How do you grip a surface where alanines and larger hydrophobic side chains sit on helices, mixed with a little charge and bordered by glycine-containing loops? Nonpolar groups need a close fit, and any polar group we bury needs a partner to replace water. Our site belongs to an HNH nuclease domain-containing protein from Pseudomonadota, and our binder is an antibody Fv. Every structure and outcome here is a computer prediction, with nothing measured.

Here is the target: MSRTTEAERLVVQRVGQGIFREALLAYWGGRCPMTGISDPALLRASHIVPWSQCDNDAHRLDVHNGLLLSALWDAAFDAGLVSFTDDGSVLFSSKLTPDARGVLTSCSTDKLCGLTGAHAVNLRRHRQMYGFCD

Here is the starting antibody: VH: EVQLVESGGGLVQPGGSLRLSCAASGFTFSESQMHWVRQAPGKGLEWVGWIFVGTRNTNYADSVKGRFTISADTSKNTAYLQMNSLRAEDTAVYYCARAKLLLSESGVFAYYIDYWGQGTLVTVSS VL: DIQMTQSPSSLSASVGDRVTITCRASQDIDDILAWYQQKPGKAPKLLIYSASSLASGVPSRFSGSGSGTDFTLTISSLQPEDFATYYCQQSGAWTSTFGQGTKVEIK

This is the structural model for those sequences.
């Protein structure tokens, strides 16, 4: 197998993810919508439908398939320990420990604002993937 | 079909205020990025600002920052440009425009303006 | 802010000529650049996005090239309907900047 084929694939993924992060920073105003944190080092570009599960490159890079989340919220969302309803209400997995839930909620809003119909399509897939009730 | 119709232009004195409207149809307005671009008589295009309608997040050119505000009303499919503290150099045709996320062959995405309204003239004169 | 410099400011050419317009960005913008055509009294129209991708319905005589800081719009065989002013635009995530425009006049 050619090494350039694998290296080329990794470079395309990196460039695409950098573009996605910049687009999400612009879309979400450089802030986590749950915590208000704006420090770039503490923010993550979180795919709703994960990169590997997207239908095509347009889906992978669509801002409506992403959330700009603080590091803890991103880790919880990416692991399926939290999700959101179509209108932005938080859903917590029963696998999330009470201490972690307490930390997540202590300095956060209880509703994610700024969602659209396109986000709802992606969030439905996220909920299904991780076993959240609709 | 995509349609963008600007309104609200007119004559206003320096220091005055004016609000422009951009009525949109033919696409999902709540999922769009909307731009305002102006063109002074006989001059080139100047970007004014954008709004992501979903989050209401905005950004502005330095020349208008603090004086102009872009907003959107999804129940009316309408974007607005509120212009305050108007100056003679703000005299221009103001276009609203829709940007669409487009993918290049190299896998680079960006928002590009792909539809423009016909513009509305704002004249700032004493 | 990113400055976009077009050259020439204007040119005159005959029908059938090959016309080249350049645009230079003050910093690297990858290929995140668009070209627009504006005819007198009309709104601009998208010709090229991502430096080289032809927008829907645009004739194949239009082409774009370049990346980084130097970009070119080419009209391979100028037609009477191509009398217009052409603008480049950098289309970054945060701000956008137009070039000052290039007016193409048909002799």

Numbering runs sequentially along each chain. Each variant is compared with the best design so far, the parent sequence.

## Variant 1

We begin with heavy F52H/N57G. F52 rests against target A26 and Y27, while N57 hydrogen-bonds to the A26 backbone and touches G29.

This scores far below the parent sequence, with no reliable binding pose. Losing both a hydrophobic ring and a hydrogen-bonding amide may be too costly.

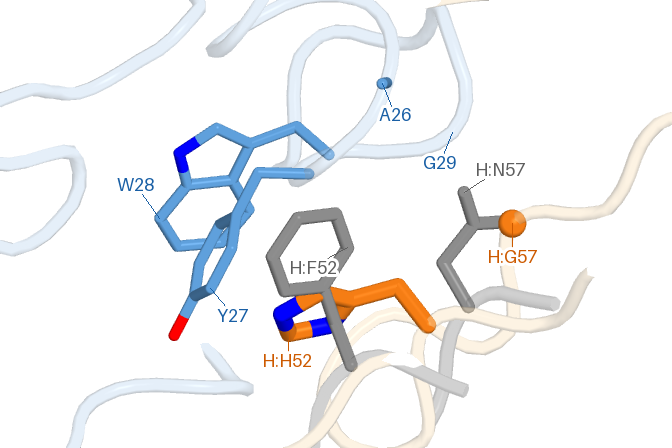
Heavy F52H/N57G near target A26, Y27 and G29, with old side chains gray, new ones orange and target residues blue. Throughout, dashed lines are the polar contacts of just the one model drawn; the description keeps to bonds found in a majority of the models.

## Variant 2

Next comes heavy E31R with light A93Y. E31 contacts target T116 and hydrogen-bonds to the A118 backbone; A93 lies against target E22.

Computed binding drops sharply, and no convincing complex forms. Arginine cannot accept a hydrogen bond as glutamate can, and tyrosine may be too bulky.

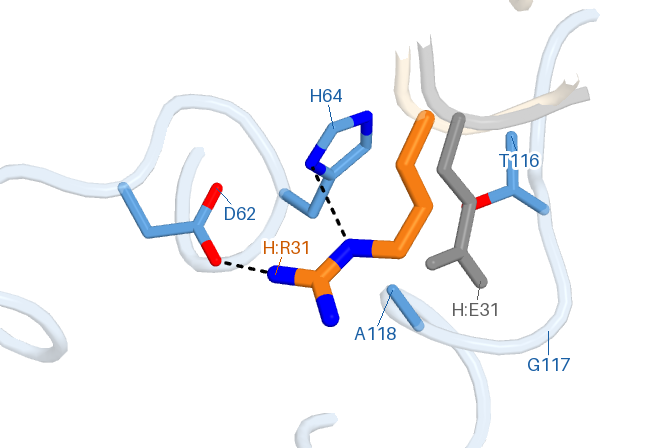
Heavy E31R beside target T116, G117 and A118.

## Variant 3

Now consider heavy T55P/K100E. T55 touches target Y27 and W28 and hydrogen-bonds to the Y27 backbone. K100 has no lasting contact.

Computed binding goes up, and this becomes the parent sequence. P55 gives up the hydrogen bond but keeps both aromatic neighbours, while E100 makes no regular contact. Proline may stiffen the loop, although the charge reversal could also contribute.

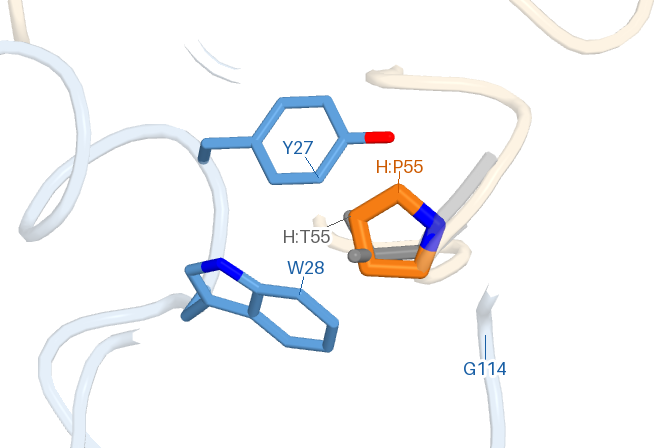
Heavy T55P next to target Y27 and W28.

## Variant 4

In heavy G54E/N57H/L101F, G54 starts out grazing target Y27, G114 and T116. N57 holds the A26 backbone, and L101 brushes target L61, D62 and V63.

The variant scores far below its parent and finds no dependable pose. Crowding at 54 or disruption of the bond at 57 could explain it.

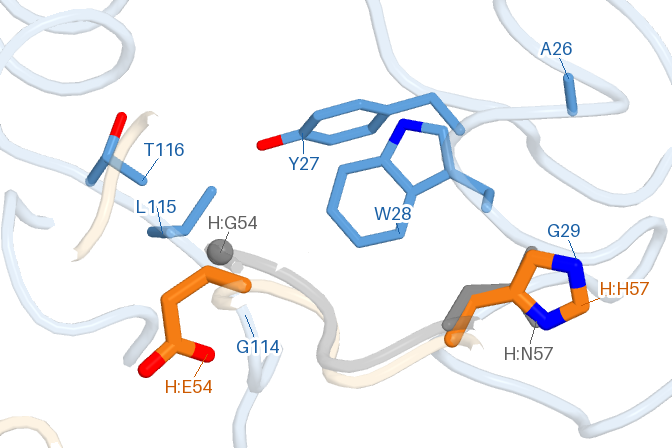
Heavy N57H and G54E near target A26, Y27, G114 and T116.

## Variant 5

Heavy S30R/P55R replaces a serine just reaching target T116 and the proline against target Y27 and W28.

Down goes computed binding, by a wide margin, leaving the pose uncertain. Two long, positive side chains may fit this edge poorly.

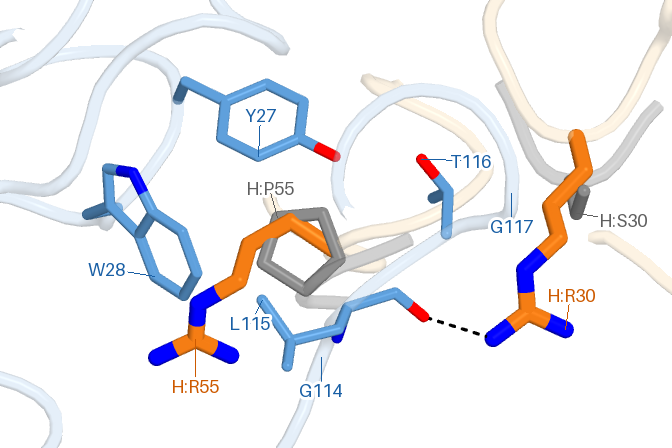
Heavy P55R and S30R with target Y27, W28 and T116.

## Variant 6

Heavy S30R/G54Q changes two residues that skim target T116, with G54 also near Y27 and G114.

The result scores far below the parent, without a trustworthy pose. Both mutations add bulk, and slight contact need not mean spare room.

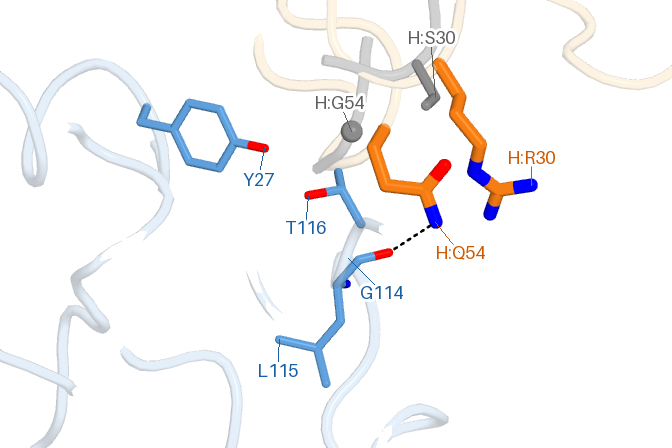
Heavy G54Q and S30R near target Y27, G114 and T116.

## Variant 7

Take heavy G54Y/P55A/L103G. G54 and P55 border target Y27, with P55 also against W28; L103 has no consistent contact.

Computed binding falls steeply, and the model cannot place the antibody with confidence. Neighbouring glycine and proline may set a turn that the replacements disturb.

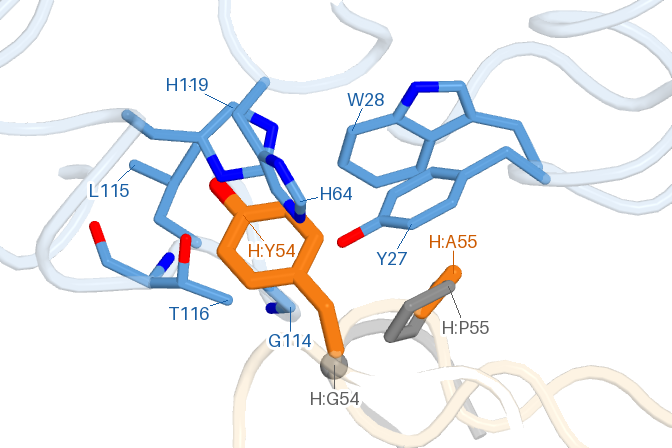
Heavy P55A and G54Y, overlaid on the parent's pose, near target Y27, W28 and T116.

## Variant 8

Heavy N57Q/L101Q/V108T alters the bond to target A26, a glancing contact around target V63, and packing against target I19.

It scores far below the parent, and no clear pose emerges. Glutamine may overreach at 57, while the other mutations bring polar groups to hydrophobic neighbours.

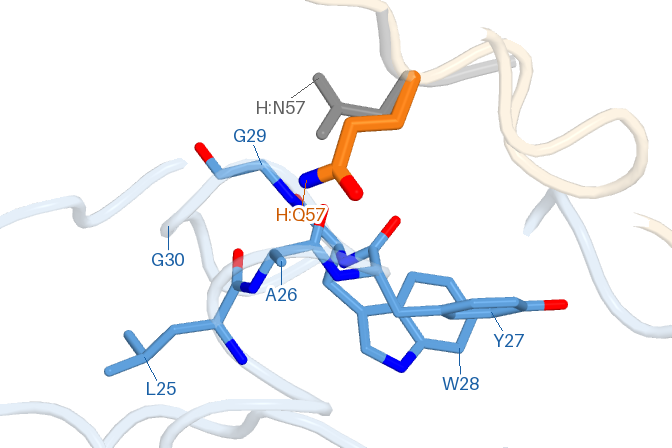
Heavy N57Q, overlaid on the parent's pose, beside target A26, W28 and G29.

## Variant 9

With heavy F52I/G54S/V108D, we change the ring on target A26 and Y27, the glycine near G114, and the valine on I19.

Computed binding goes down heavily, with no credible pose. Aspartate beside isoleucine is plausibly costly, but so is losing the ring or the glycine.

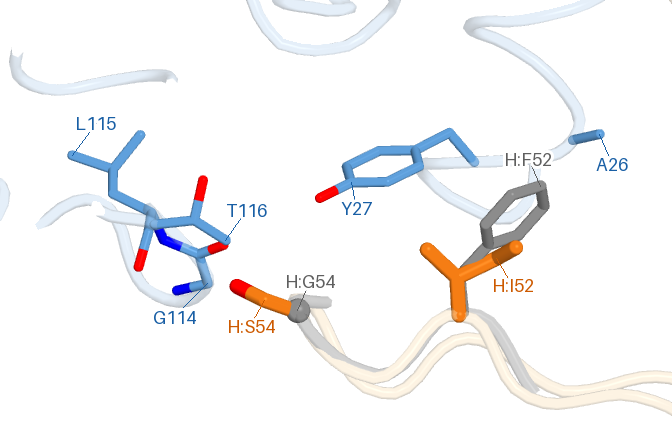
Heavy F52I and G54S, overlaid on the parent's pose, near target A26, Y27 and G114.

## Variant 10

Heavy G54F/Y111L involves two faint contacts: G54 with target Y27, G114 and T116, and Y111 with target V63.

This pair scores far below the parent, its pose unresolved. Five different replacements of G54 have now accompanied large losses. None is tested alone, but the pattern suggests tight space or a backbone shape that needs glycine.

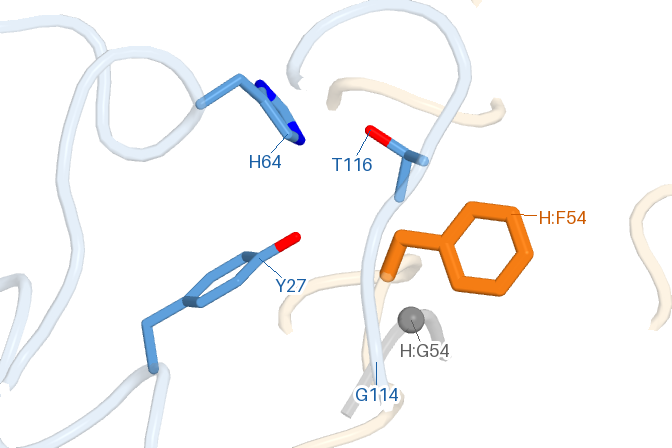
Heavy G54F among target Y27, H64, G114 and T116.

## Variant 11

We turn to heavy S30D/Q33N. S30 grazes target T116, and Q33 makes no persistent contact.

The variant scores above the parent and replaces it. D30 settles against T116, while N33 has no steady partner. Heavy N57 gains target W28, heavy F109 trades target A58 for I19 and A23, and light W94 loses target L25. These distant shifts suggest that the antibody reseats itself.

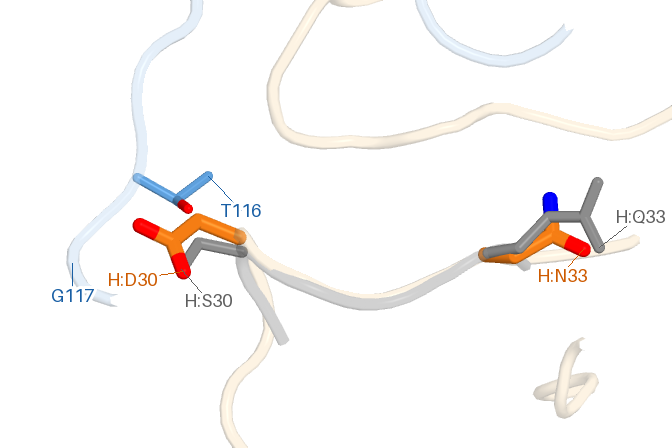
Heavy S30D/Q33N with target T116 and G117.

## Variant 12

In heavy F52W/L103F/Y111L, the old F52 lies on target A26 and Y27, L103 brushes target I19 and L61, and Y111 now lacks a steady contact.

Computed binding rises, so all three carry forward. W52 contacts Y27 and V63, F103 presses against I19 and L61, and light W94 regains target L25. Larger rings probably cover the hydrophobic surface better. L111 has no regular contact, and its acceptance here casts more suspicion on G54F in variant 10.

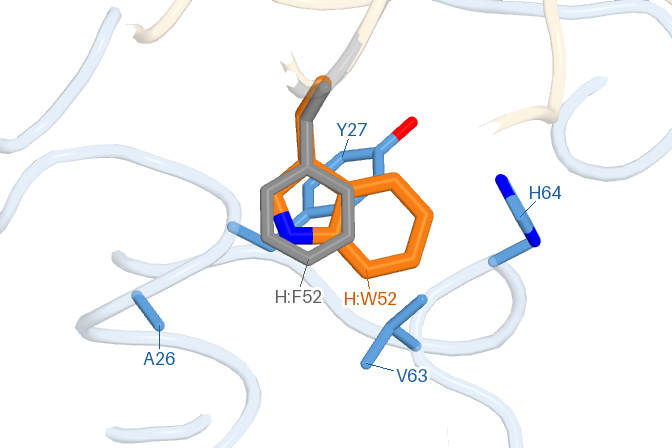
Heavy F52W near target A26, Y27 and V63.

## Variant 13

Heavy L102I comes with light A93L/W94Y. L102 has no lasting contact, A93 just reaches target A26, and W94 covers target L25 and A26.

This scores above the parent and takes its place. L93 spans target E22, A23 and A26, Y94 keeps A26, and I102 has no steady contact. Heavy D30 also gains a hydrogen bond to the target G117 backbone. Leucine plausibly fills space over the alanines, though its effect is not isolated.

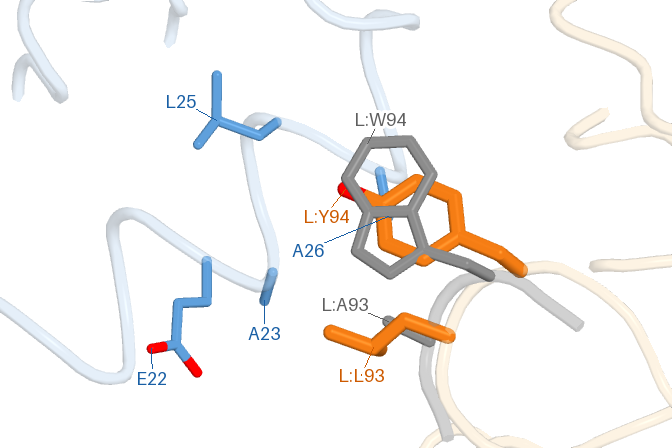
Light W94Y and A93L along target E22, A23, L25 and A26.

## Variant 14

Heavy A110M and light I32T/S96G change three residues without sustained target contacts.

Computed binding is essentially unchanged, and we keep the parent. The replacements make no steady contacts either, which may explain the indifference, although heavy D30 loses its bond to target G117.

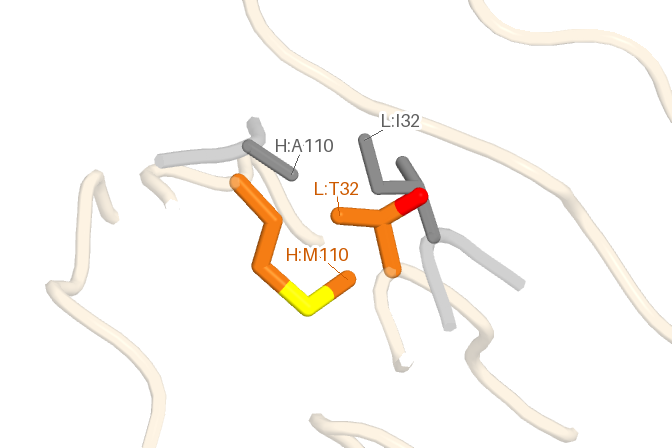
Heavy A110M and light I32T, with no target residue close enough to draw.

## Variant 15

Now we have heavy L101I/F109D with light Y94E. L101 touches target V63, F109 covers target I19, A23 and L61, and Y94 rests on target A26.

Computed binding goes down. I101 shifts to A23, D109 retains only I19, and E94 scarcely reaches A26. Swapping rings for carboxylates likely sacrifices hydrophobic burial.

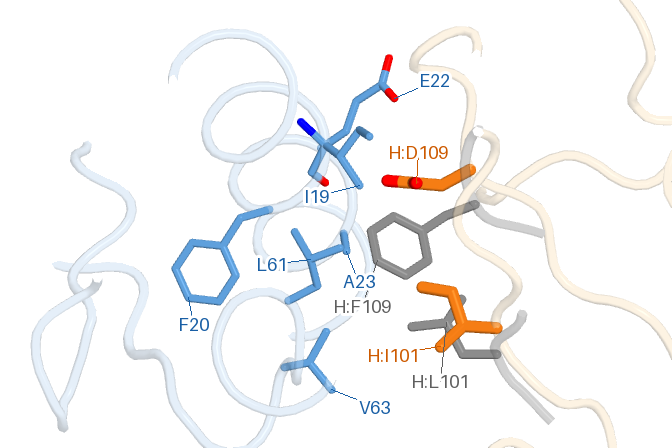
Heavy F109D and L101I near target I19, A23, L61 and V63.

## Variant 16

Consider heavy N57R/F103R with light L93M. N57 bonds to the target A26 backbone and touches W28 and G29. F103 covers target I19 and L61, and L93 spans target E22, A23 and A26.

The combination scores far below the parent. R57 keeps its packing but loses the hydrogen bond, R103 loses I19, and M93 loses E22. Every replacement of N57 has accompanied a large drop, suggesting that its short amide suits this backbone.

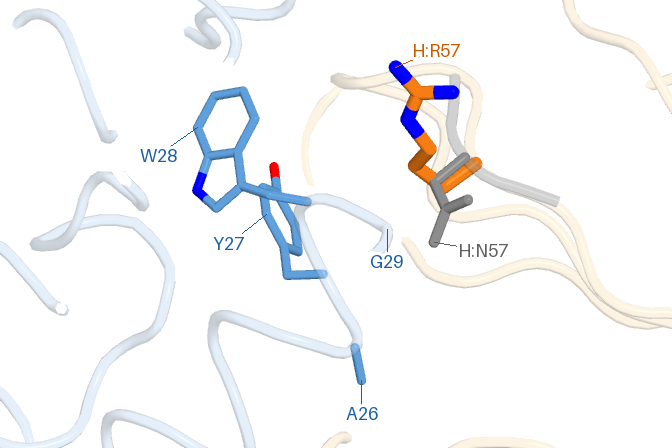
Heavy N57R beside target A26, W28 and G29.

## Variant 17

Heavy P55R joins light Y94F. P55 sits against target Y27 and W28, and Y94 against target A26.

Computed binding plunges. Yet R55 keeps both neighbours, reaches target G114 and hydrogen-bonds with Y27 and the C113 backbone; F94 adds target L25. Elsewhere, heavy W52 picks up target V63, but heavy E31 loses a backbone bond to target H64, heavy N57 loses target W28, and light L93 loses target A26. The contacts alone do not explain so large a drop; losing proline's rigidity might.

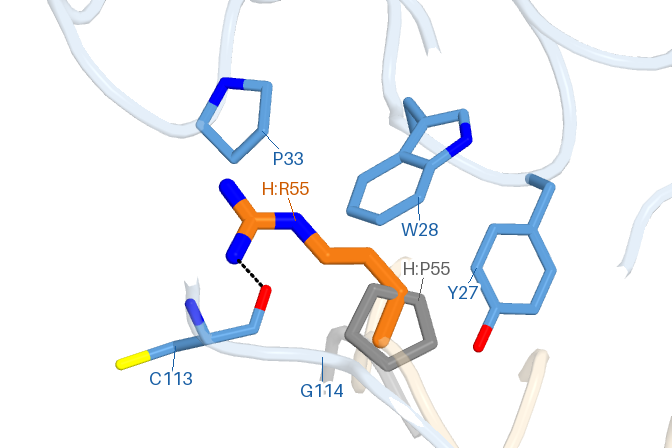
Heavy P55R near target Y27, W28, C113 and G114.

## What the site asks for

The best design is variant 13, which scores far above the start and has a confidently predicted interface. It carries heavy S30D/Q33N/F52W/T55P/K100E/L102I/L103F/Y111L and light A93L/W94Y.

Its sequence is: VH: EVQLVESGGGLVQPGGSLRLSCAASGFTFDESNMHWVRQAPGKGLEWVGWIWVGPRNTNYADSVKGRFTISADTSKNTAYLQMNSLRAEDTAVYYCARAELIFSESGVFALYIDYWGQGTLVTVSS VL: DIQMTQSPSSLSASVGDRVTITCRASQDIDDILAWYQQKPGKAPKLLIYSASSLASGVPSRFSGSGSGTDFTLTISSLQPEDFATYYCQQSGLYTSTFGQGTKVEIK

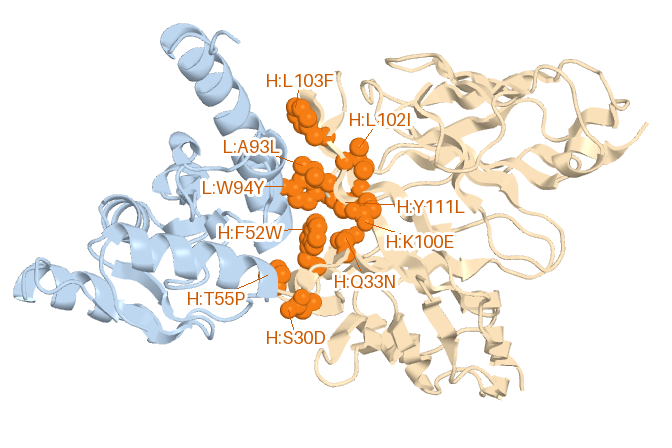
The final complex, target pale blue and binder pale orange, with side chains that differ from the start as orange spheres.

Mutations always arrive in groups, so individual preferences remain inferences. The predictions favor hydrophobic cover: phenylalanines at heavy 103 and 109 over target I19 and L61, leucine at heavy 101 on V63, and tryptophan at heavy 52 with proline at 55 around Y27 and W28. Light L93 and an aromatic ring at light 94 cover the helix around target A26.

They also favor polar anchors on the target backbone: heavy N57 to A26, heavy D30 to G117, and heavy E31 to H64 and A118. They argue against any side chain at heavy 54, arginine at heavy 30, 31, 55 or 57, and charges in place of the rings on the hydrophobic patch.